# Changing a minibinder against rhamnulose-1-phosphate aldolase

The target is rhamnulose-1-phosphate aldolase.

Target sequence: MQNIIELDEKGENYRILWGLVNGGRPTSELPSHLMNHEVKKGVTNVYHAHTTNVIALTFVLPLEDKVFTRELWEMATECPVVFPSGIGVVGWMVPGGREIAVATSALMKEYDVAIWAHHGMFCSGEDFDLTFGLMHTVEKSAEILVKMLSMRPDKRQTISPQNFRDLAKDFKVTLPEKFLYGK

Starting binder sequence: GIVRVKLRLPDGDSDVTLTVFPDPEDPERYIFIVEAASFEDMERAHRVLRDAERGGRFRIEDGRLEILPQ

A model of the two together, with the target as the first chain:
Amino acid sequence: MQNIIELDEKGENYRILWGLVNGGRPTSELPSHLMNHEVKKGVTNVYHAHTTNVIALTFVLPLEDKVFTRELWEMATECPVVFPSGIGVVGWMVPGGREIAVATSALMKEYDVAIWAHHGMFCSGEDFDLTFGLMHTVEKSAEILVKMLSMRPDKRQTISPQNFRDLAKDFKVTLPEKFLYGK
Amino acid sequence: GIVRVKLRLPDGDSDVTLTVFPDPEDPERYIFIVEAASFEDMERAHRVLRDAERGGRFRIEDGRLEILPQ
């Protein structure tokens, strides 16, 4: 038998994870994951991991949806097709508490991806392949961005807002106008 | 109920927690929450979970996923 420890499933663990409120016991990140599912119908999977390159970027980029979405879209052509709704960003909060769970749930009404600053990321989806592919694409784009920023503080060439509009037309995805800023 | 286990992976130790419970809005569906310490552990867990999902119905016992007949 593997040395895996199973938690009590008789509803007490469940109640603790869902009922973490004022002065609660933030013993796990699970309340955030469960609240995220309750907010967005159709989700069957929530993946959370400490993705190194995504985390690294949270130390150097402004912690804003518009910035992370645009910077990660620009690093690989497939990004705006894979996560066309964009990326939500949560500033650093104590993990496992109600505050971070509420903030994450609010973002996941709009996005399939949320980043927890200095901590990791979340993806949600309807099947395992799509959910994993989403996390993989975001982390791969983040790796490219880390490498680019390690070479220079800024880009000399990139994918423009007009390029994103052309891509959206050809791949029949809708990109929110709030991410198509600049030249 | 809710099942929360440390997932056993065939190729060695990992830091992956799997939480599974029935969908409150559709009792024939299950909701999976997968938490991994690294992207590498997530990728390893994903291969196991993908195989279980493609097999149809499943159960979790002692940290192992068992695919059940449809």

Nothing here has been measured in a laboratory: every structure and every effect on binding is a model's prediction.

## 1. Positions 31 and 39

The first candidate changes the binder from I to N at position 31 and F to L at position 39. It ranks about level with the starting design, which remains the parent sequence.

Binder N31, on the third strand, lies against target H37 as the isoleucine does. In the binder's helix, L39 keeps the phenylalanine's contacts with target T51, F132, M135 and H136 and adds E139. This patch seems to accept an aliphatic side chain in place of a ring.

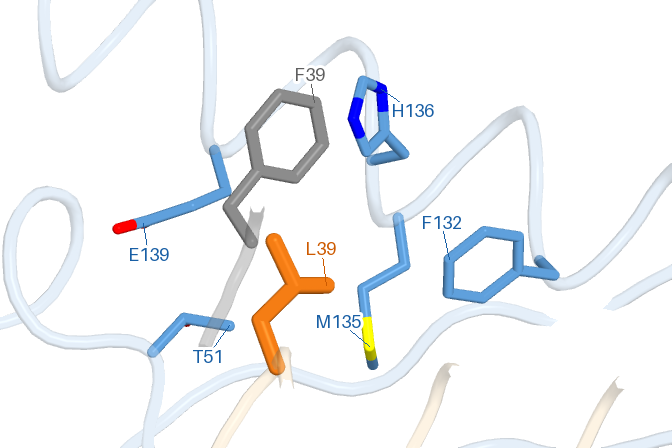
F to L at position 39, with the old side chain gray, the new one orange, and target T51, F132, M135, H136 and E139 blue. Dashes in these pictures mark polar contacts in a single prediction; some don't hold up in repeat predictions, and the text doesn't count them.

## 2. Positions 32 and 36

Changing F to M at position 32 and A to Q at position 36 is predicted to diminish binding sharply, so neither is kept.

In the parent sequence, the third strand pairs with the target through backbone hydrogen bonds: binder F32 with target T44 and V46, and binder A36 with target H48. The candidate has no reliable placement. Glutamine may crowd this pairing, although the loss of the binder's ring beside target F128 could also contribute.

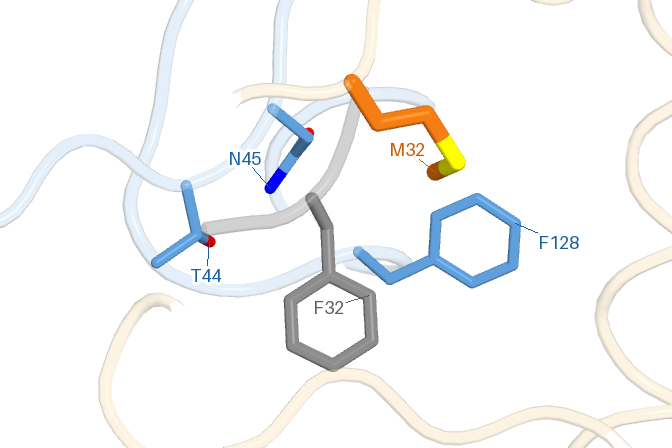
F to M at position 32, near target T44, N45 and F128.

## 3. Positions 42 and 46

With M to T at position 42 and H to R at position 46, the candidate is a poorer predicted binder and is dropped.

From the helix, binder M42 reaches target Y47, A49, F132 and M135, whereas the short, polar threonine reaches only Y47 and F132. Binder R46 replaces a hydrogen bond to target D129 with a salt bridge, but binder R54 loses its own bridge there. Hydrophobic packing is plausibly being sacrificed for little electrostatic gain.

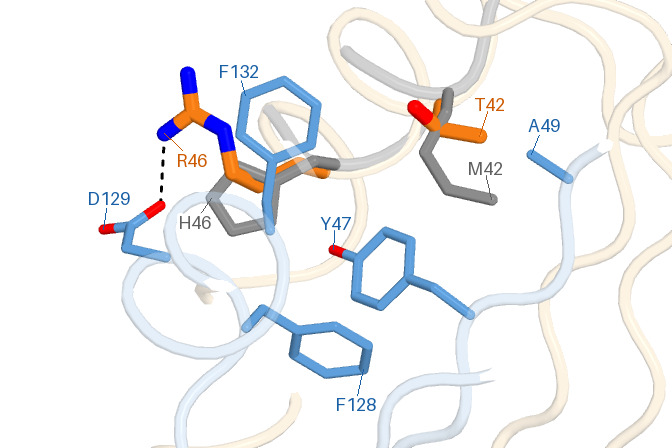
M to T at position 42 and H to R at position 46, with the old binder overlaid on the new pose beside target Y47, A49, F128, D129 and F132.

## 4. Positions 36 and 38

This candidate carries A to F at position 36 and S to F at position 38. It ranks far lower, and the parent sequence stands.

Binder A36 bonds to the backbone of target H48, while binder S38, in the following loop, only grazes target A49 and H50. Bulky rings may not fit where the chains run so close, but the modelled complex is too uncertain to show a particular clash.

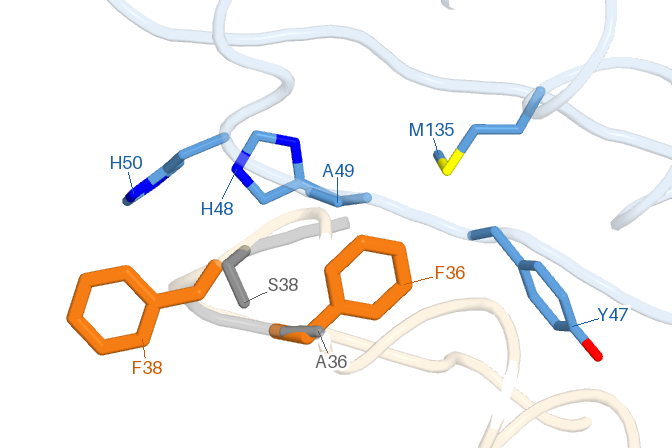
A to F at position 36 and S to F at position 38, overlaid on the earlier pose beside target Y47, H48, A49 and H50.

## 5. Positions 4 and 8

Changing R to Q at position 4 and R to P at position 8 is predicted to boost binding, and this candidate becomes the parent sequence.

Both positions lie on the first strand. Binder R4 only brushes target S28 and L30, whereas Q4 rests against target P26. Binder R8 has no stable partner, while P8 meets target M1. The binder also shifts, bringing its I31 against target T44 and its F58 against target F128. The benefit could come from the new packing or from removing long, charged side chains, and neither change can be credited alone.

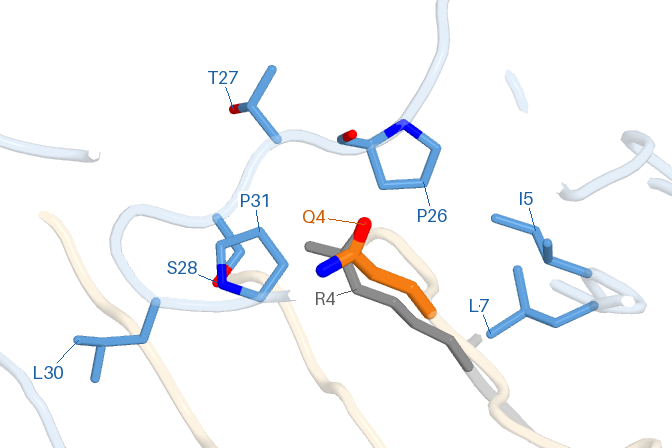
R to Q at position 4, near target P26, T27, S28 and L30.

## 6. Positions 39 and 46

Next come F to L at position 39 and H to N at position 46. The modelled interface improves, and both changes are carried forward.

Binder L39 again adds target E139 to the phenylalanine's contacts. Binder N46 preserves the histidine's hydrogen bonds to target Y47 and D129, and now packs against Y47 as well as F128 and F132. A compact amide may suit this polar site among aromatic rings. The level result with leucine in candidate 1 hints that asparagine matters more, but the background and accompanying change differ.

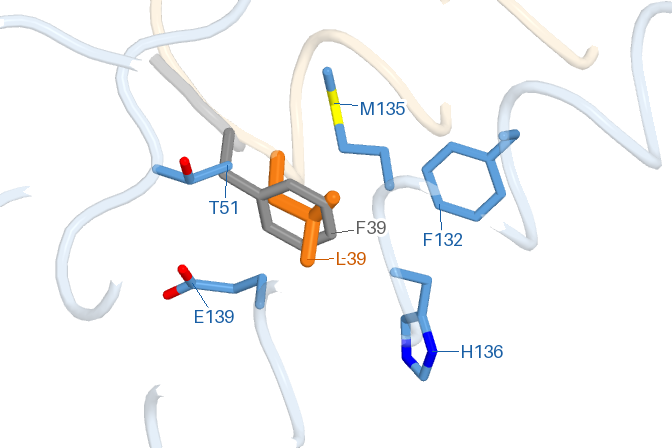
F to L at position 39, among target T51, F132, M135, H136 and E139.

## 7. Positions 21 and 69

Changing F to Q at position 21 and P to E at position 69 leaves predicted binding about the same, and neither is adopted.

On the second strand, binder Q21 keeps contact with target M35 but loses L34. Binder E69, in the tail, gives up the proline's contacts with target N13 and Y14. New packing in the shifted pose, including binder I60 against target T44 and F128, may compensate.

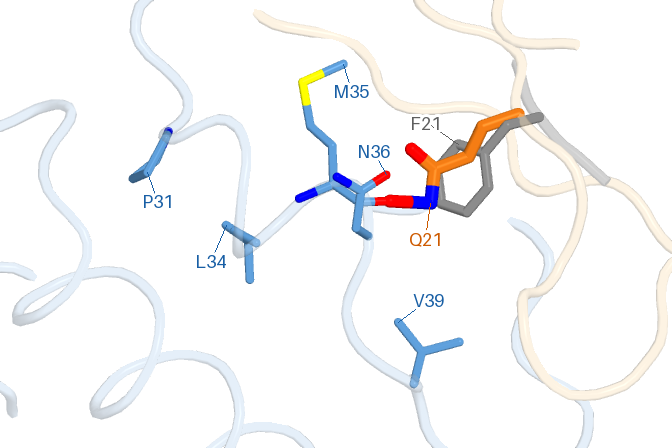
F to Q at position 21, near target P31, L34 and M35.

## 8. Positions 30 and 67

The candidate with Y to H at position 30 and I to D at position 67 ranks alongside the parent sequence, which is retained.

Binder position 30 only skims target T44 with either ring. Binder I67, on the fifth strand, lightly touches target Y14 and R15, and aspartate finds no lasting partner. Such marginal contacts probably leave little to lose.

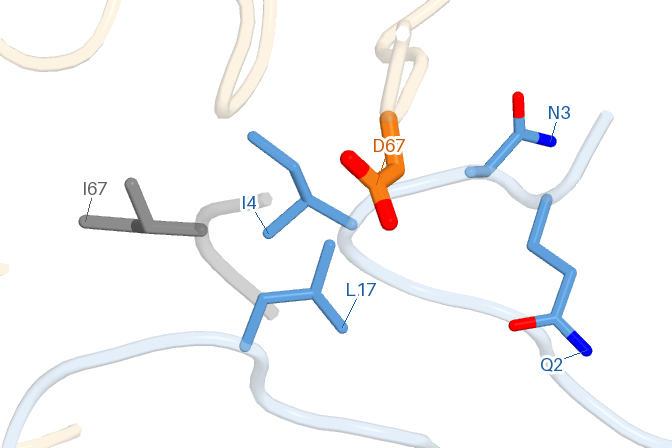
I to D at position 67, with the old binder overlaid on the new pose near target Q2, N3, I4 and L17.

## 9. Positions 29 and 49

Here the changes are R to H at position 29 and L to K at position 49. The candidate is far inferior by the score and is discarded.

In the parent sequence, loop residue R29 hydrogen-bonds to the backbone of target V43, and helix residue L49 leans on target F128. Histidine may be too short for that bond, and lysine would put a charge at a hydrophobic contact. With no dependable pose for the candidate, either explanation remains possible.

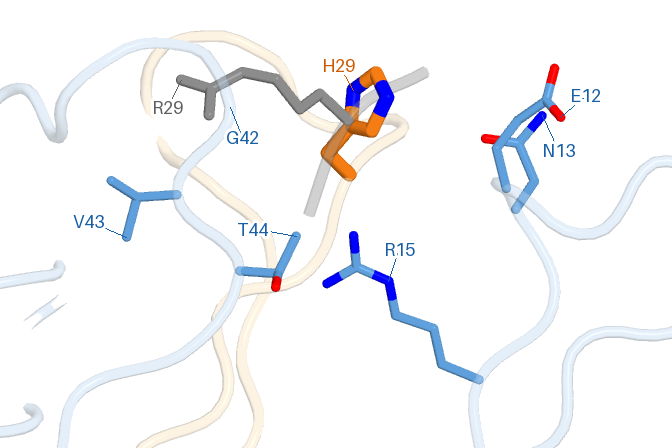
R to H at position 29, near target G42, V43 and T44.

## 10. Positions 35 and 36

With E to P at position 35 and A to L at position 36, the modelled interface deteriorates severely, and the parent sequence stays.

Binder E35 normally lies against target H48, whose backbone bonds to binder A36. After the changes, the binder cannot be placed with confidence. Proline lacks a backbone amide hydrogen and often distorts strands. Leucine may also be too large, which would fit the results with glutamine and phenylalanine at position 36.

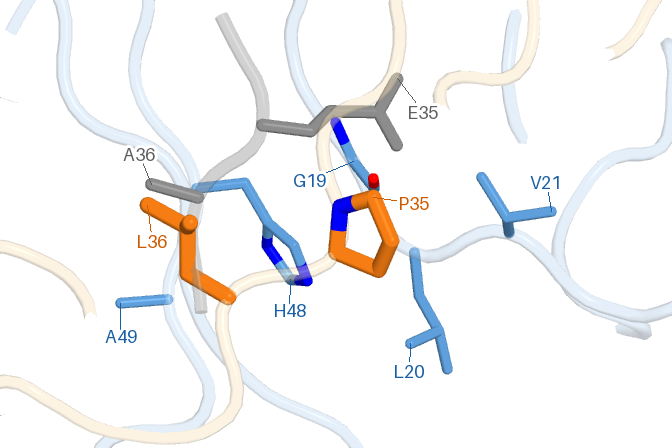
E to P at position 35 and A to L at position 36, near target L20, H48 and A49.

## 11. Positions 50 and 53

Changing R to D at position 50 and E to F at position 53 makes little difference to the ranking, so neither is kept.

Binder R50 forms a salt bridge with target D129, while aspartate sets a like charge beside it. Farther along the helix, binder F53 retains the glutamate's contact with target F128 and adds V39. That packing, and a new bridge between binder R29 and target E126, may offset the repulsion.

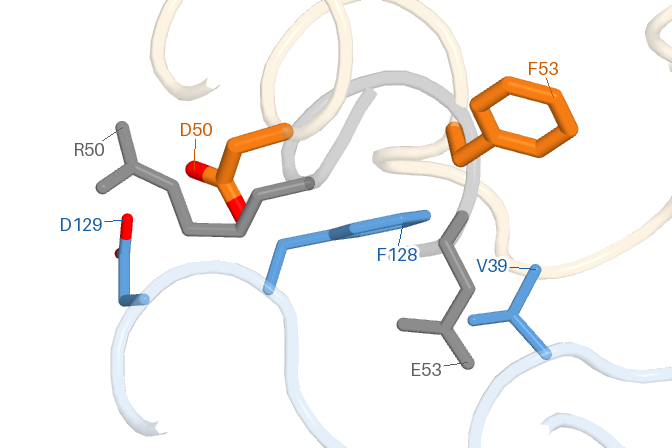
R to D at position 50 and E to F at position 53, with the old binder overlaid on the new pose beside target V39, F128 and D129.

## 12. Positions 32 and 53

Combining F to V at position 32 with E to H at position 53 gives a poorer predicted binder, which is set aside.

Binder V32 keeps the backbone bonds to target T44 and V46 and still touches F128. Binder H53, however, scarcely reaches that ring, and binder N46 loses it. Binder M42 also parts from target M135. Looser packing along the helix is a plausible cause, though it cannot be assigned to either change.

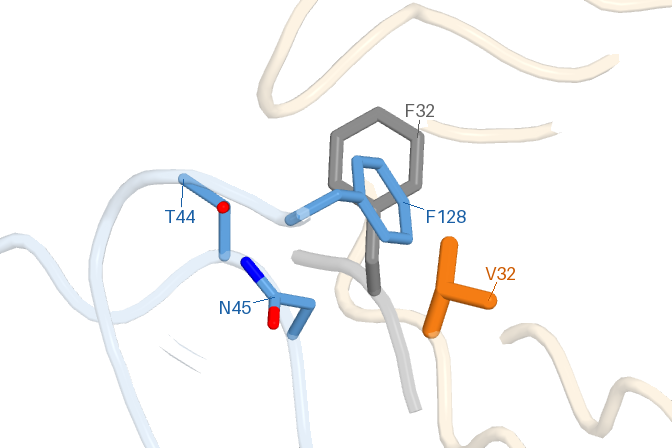
F to V at position 32, near target T44, N45 and F128.

## 13. Positions 32 and 34

This candidate has F to N at position 32 and V to L at position 34. It is comparable by the score, and the parent sequence is unchanged.

Binder N32 loses the contact with target F128, while binder L34 lies against target Y47 as valine does. Both keep their backbone hydrogen bonds. The ring at position 32 thus appears dispensable here, perhaps helped by the larger leucine or by a new hydrogen bond between binder E35 and target S28.

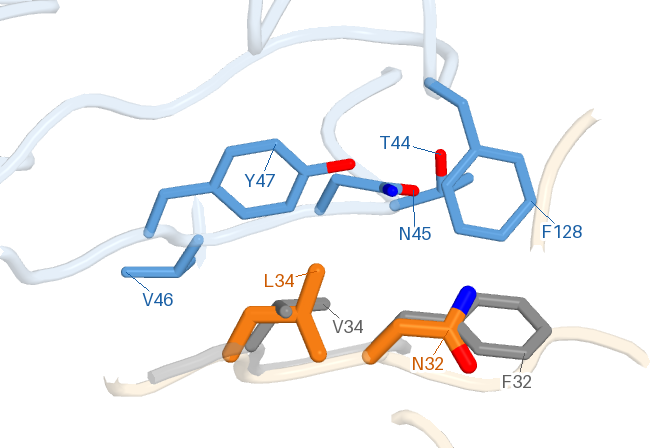
F to N at position 32 and V to L at position 34, beside target T44, V46, Y47 and F128.

## 14. Positions 2 and 31

After changing I to V at position 2 and I to T at position 31, predicted binding holds roughly steady. Neither change is carried forward.

Near the binder's N-terminus, V2 loses the isoleucine's contacts with target P26 and M35. Binder T31 exchanges packing against target V39 for a glancing touch on V43 and T44. These hydrophobic contacts appear to contribute little.

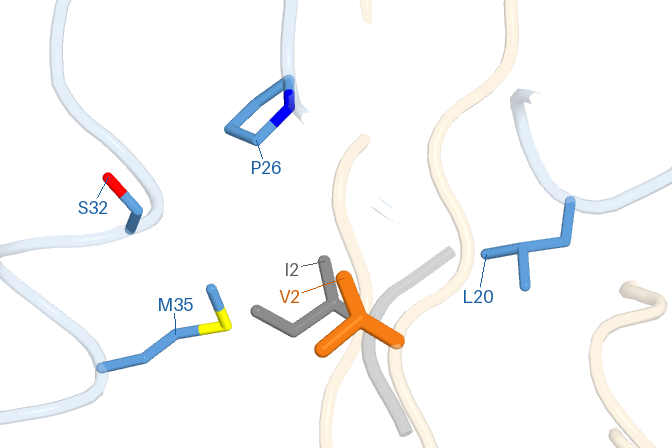
I to V at position 2, near target L20, P26, S32 and M35.

## 15. Positions 4 and 8

The candidate with Q to Y at position 4 and P to L at position 8 ranks lower and is not kept.

Binder Y4 rests on target P26 as glutamine does, and binder L8, like proline, only brushes target L17. The pose shifts and binder I31 leaves target V39, but candidate 14 tolerates that loss. The contacts do not explain this result.

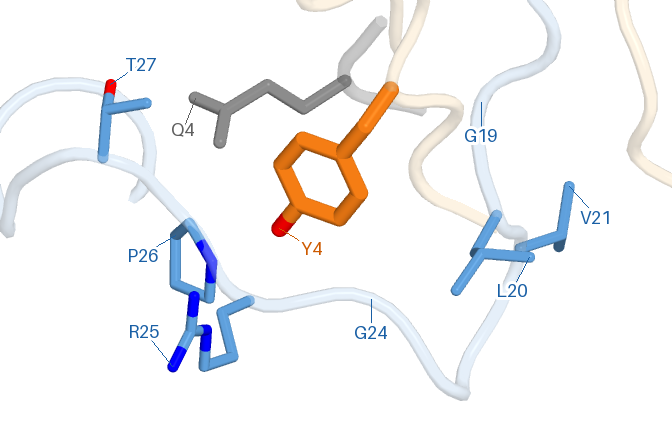
Q to Y at position 4, near target L20, R25, P26 and T27.

## 16. Positions 8 and 58

With P to R at position 8 and F to I at position 58, the candidate is superior by the score and becomes the parent sequence.

The restored binder R8 lacks even the proline's faint contact with target L17. On the fourth strand, binder I58 gives up the phenylalanine's contact with target F128. Neither new residue steadily touches the target, so direct contacts do not account for the gain. An effect within the binder's own fold is possible.

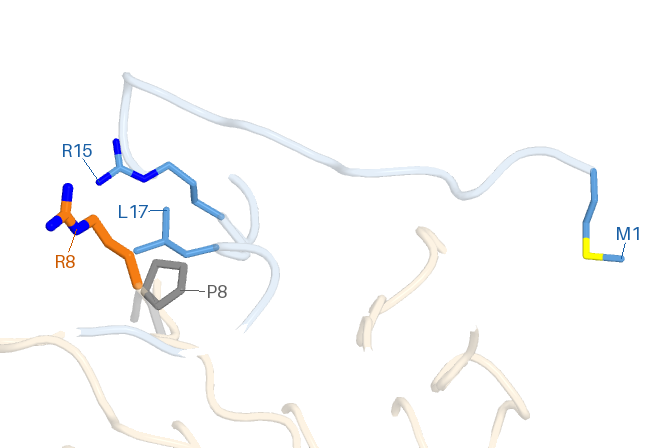
P to R at position 8, with target M1, R15 and L17.

## The resulting design and what the target favors

Candidate 16 is the best overall, ranking far higher than the start with a confidently predicted interface. Its net changes are R to Q at position 4, F to L at position 39, H to N at position 46 and F to I at position 58.

Final binder sequence: GIVQVKLRLPDGDSDVTLTVFPDPEDPERYIFIVEAASLEDMERANRVLRDAERGGRIRIEDGRLEILPQ

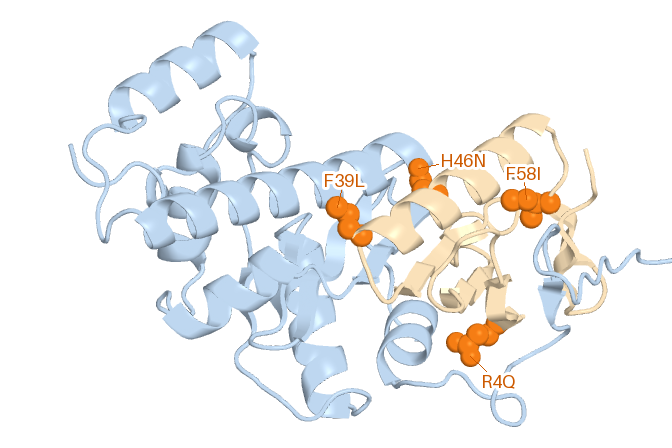
The whole final complex, with the target pale blue, the binder pale orange and side chains that differ from the start as orange spheres.

The predictions favor a binder strand whose positions 32, 34 and 36 pair with the backbone of target T44, V46 and H48. The side chain at position 32 can vary in some settings, but position 36 is best kept small and position 35 free of proline. Every candidate that enlarges A36 ranks far lower, although each also carries another change.

They also favor a helix covering target Y47, F128, F132 and M135, with hydrophobic side chains at binder positions 39, 42 and 49 and a compact hydrogen-bonding residue such as asparagine at 46. Binder R50 and R54 complement target D129, though the bridge from R50 can apparently be traded for other contacts. Glutamine at binder position 4, beside target P26, belongs to the favored combination, while positions 2, 21, 30, 31, 67 and 69 look permissive. On the evidence of paired changes, the predictions argue against a short polar residue at position 42, and against putting a charge at position 49 while removing the arginine at 29.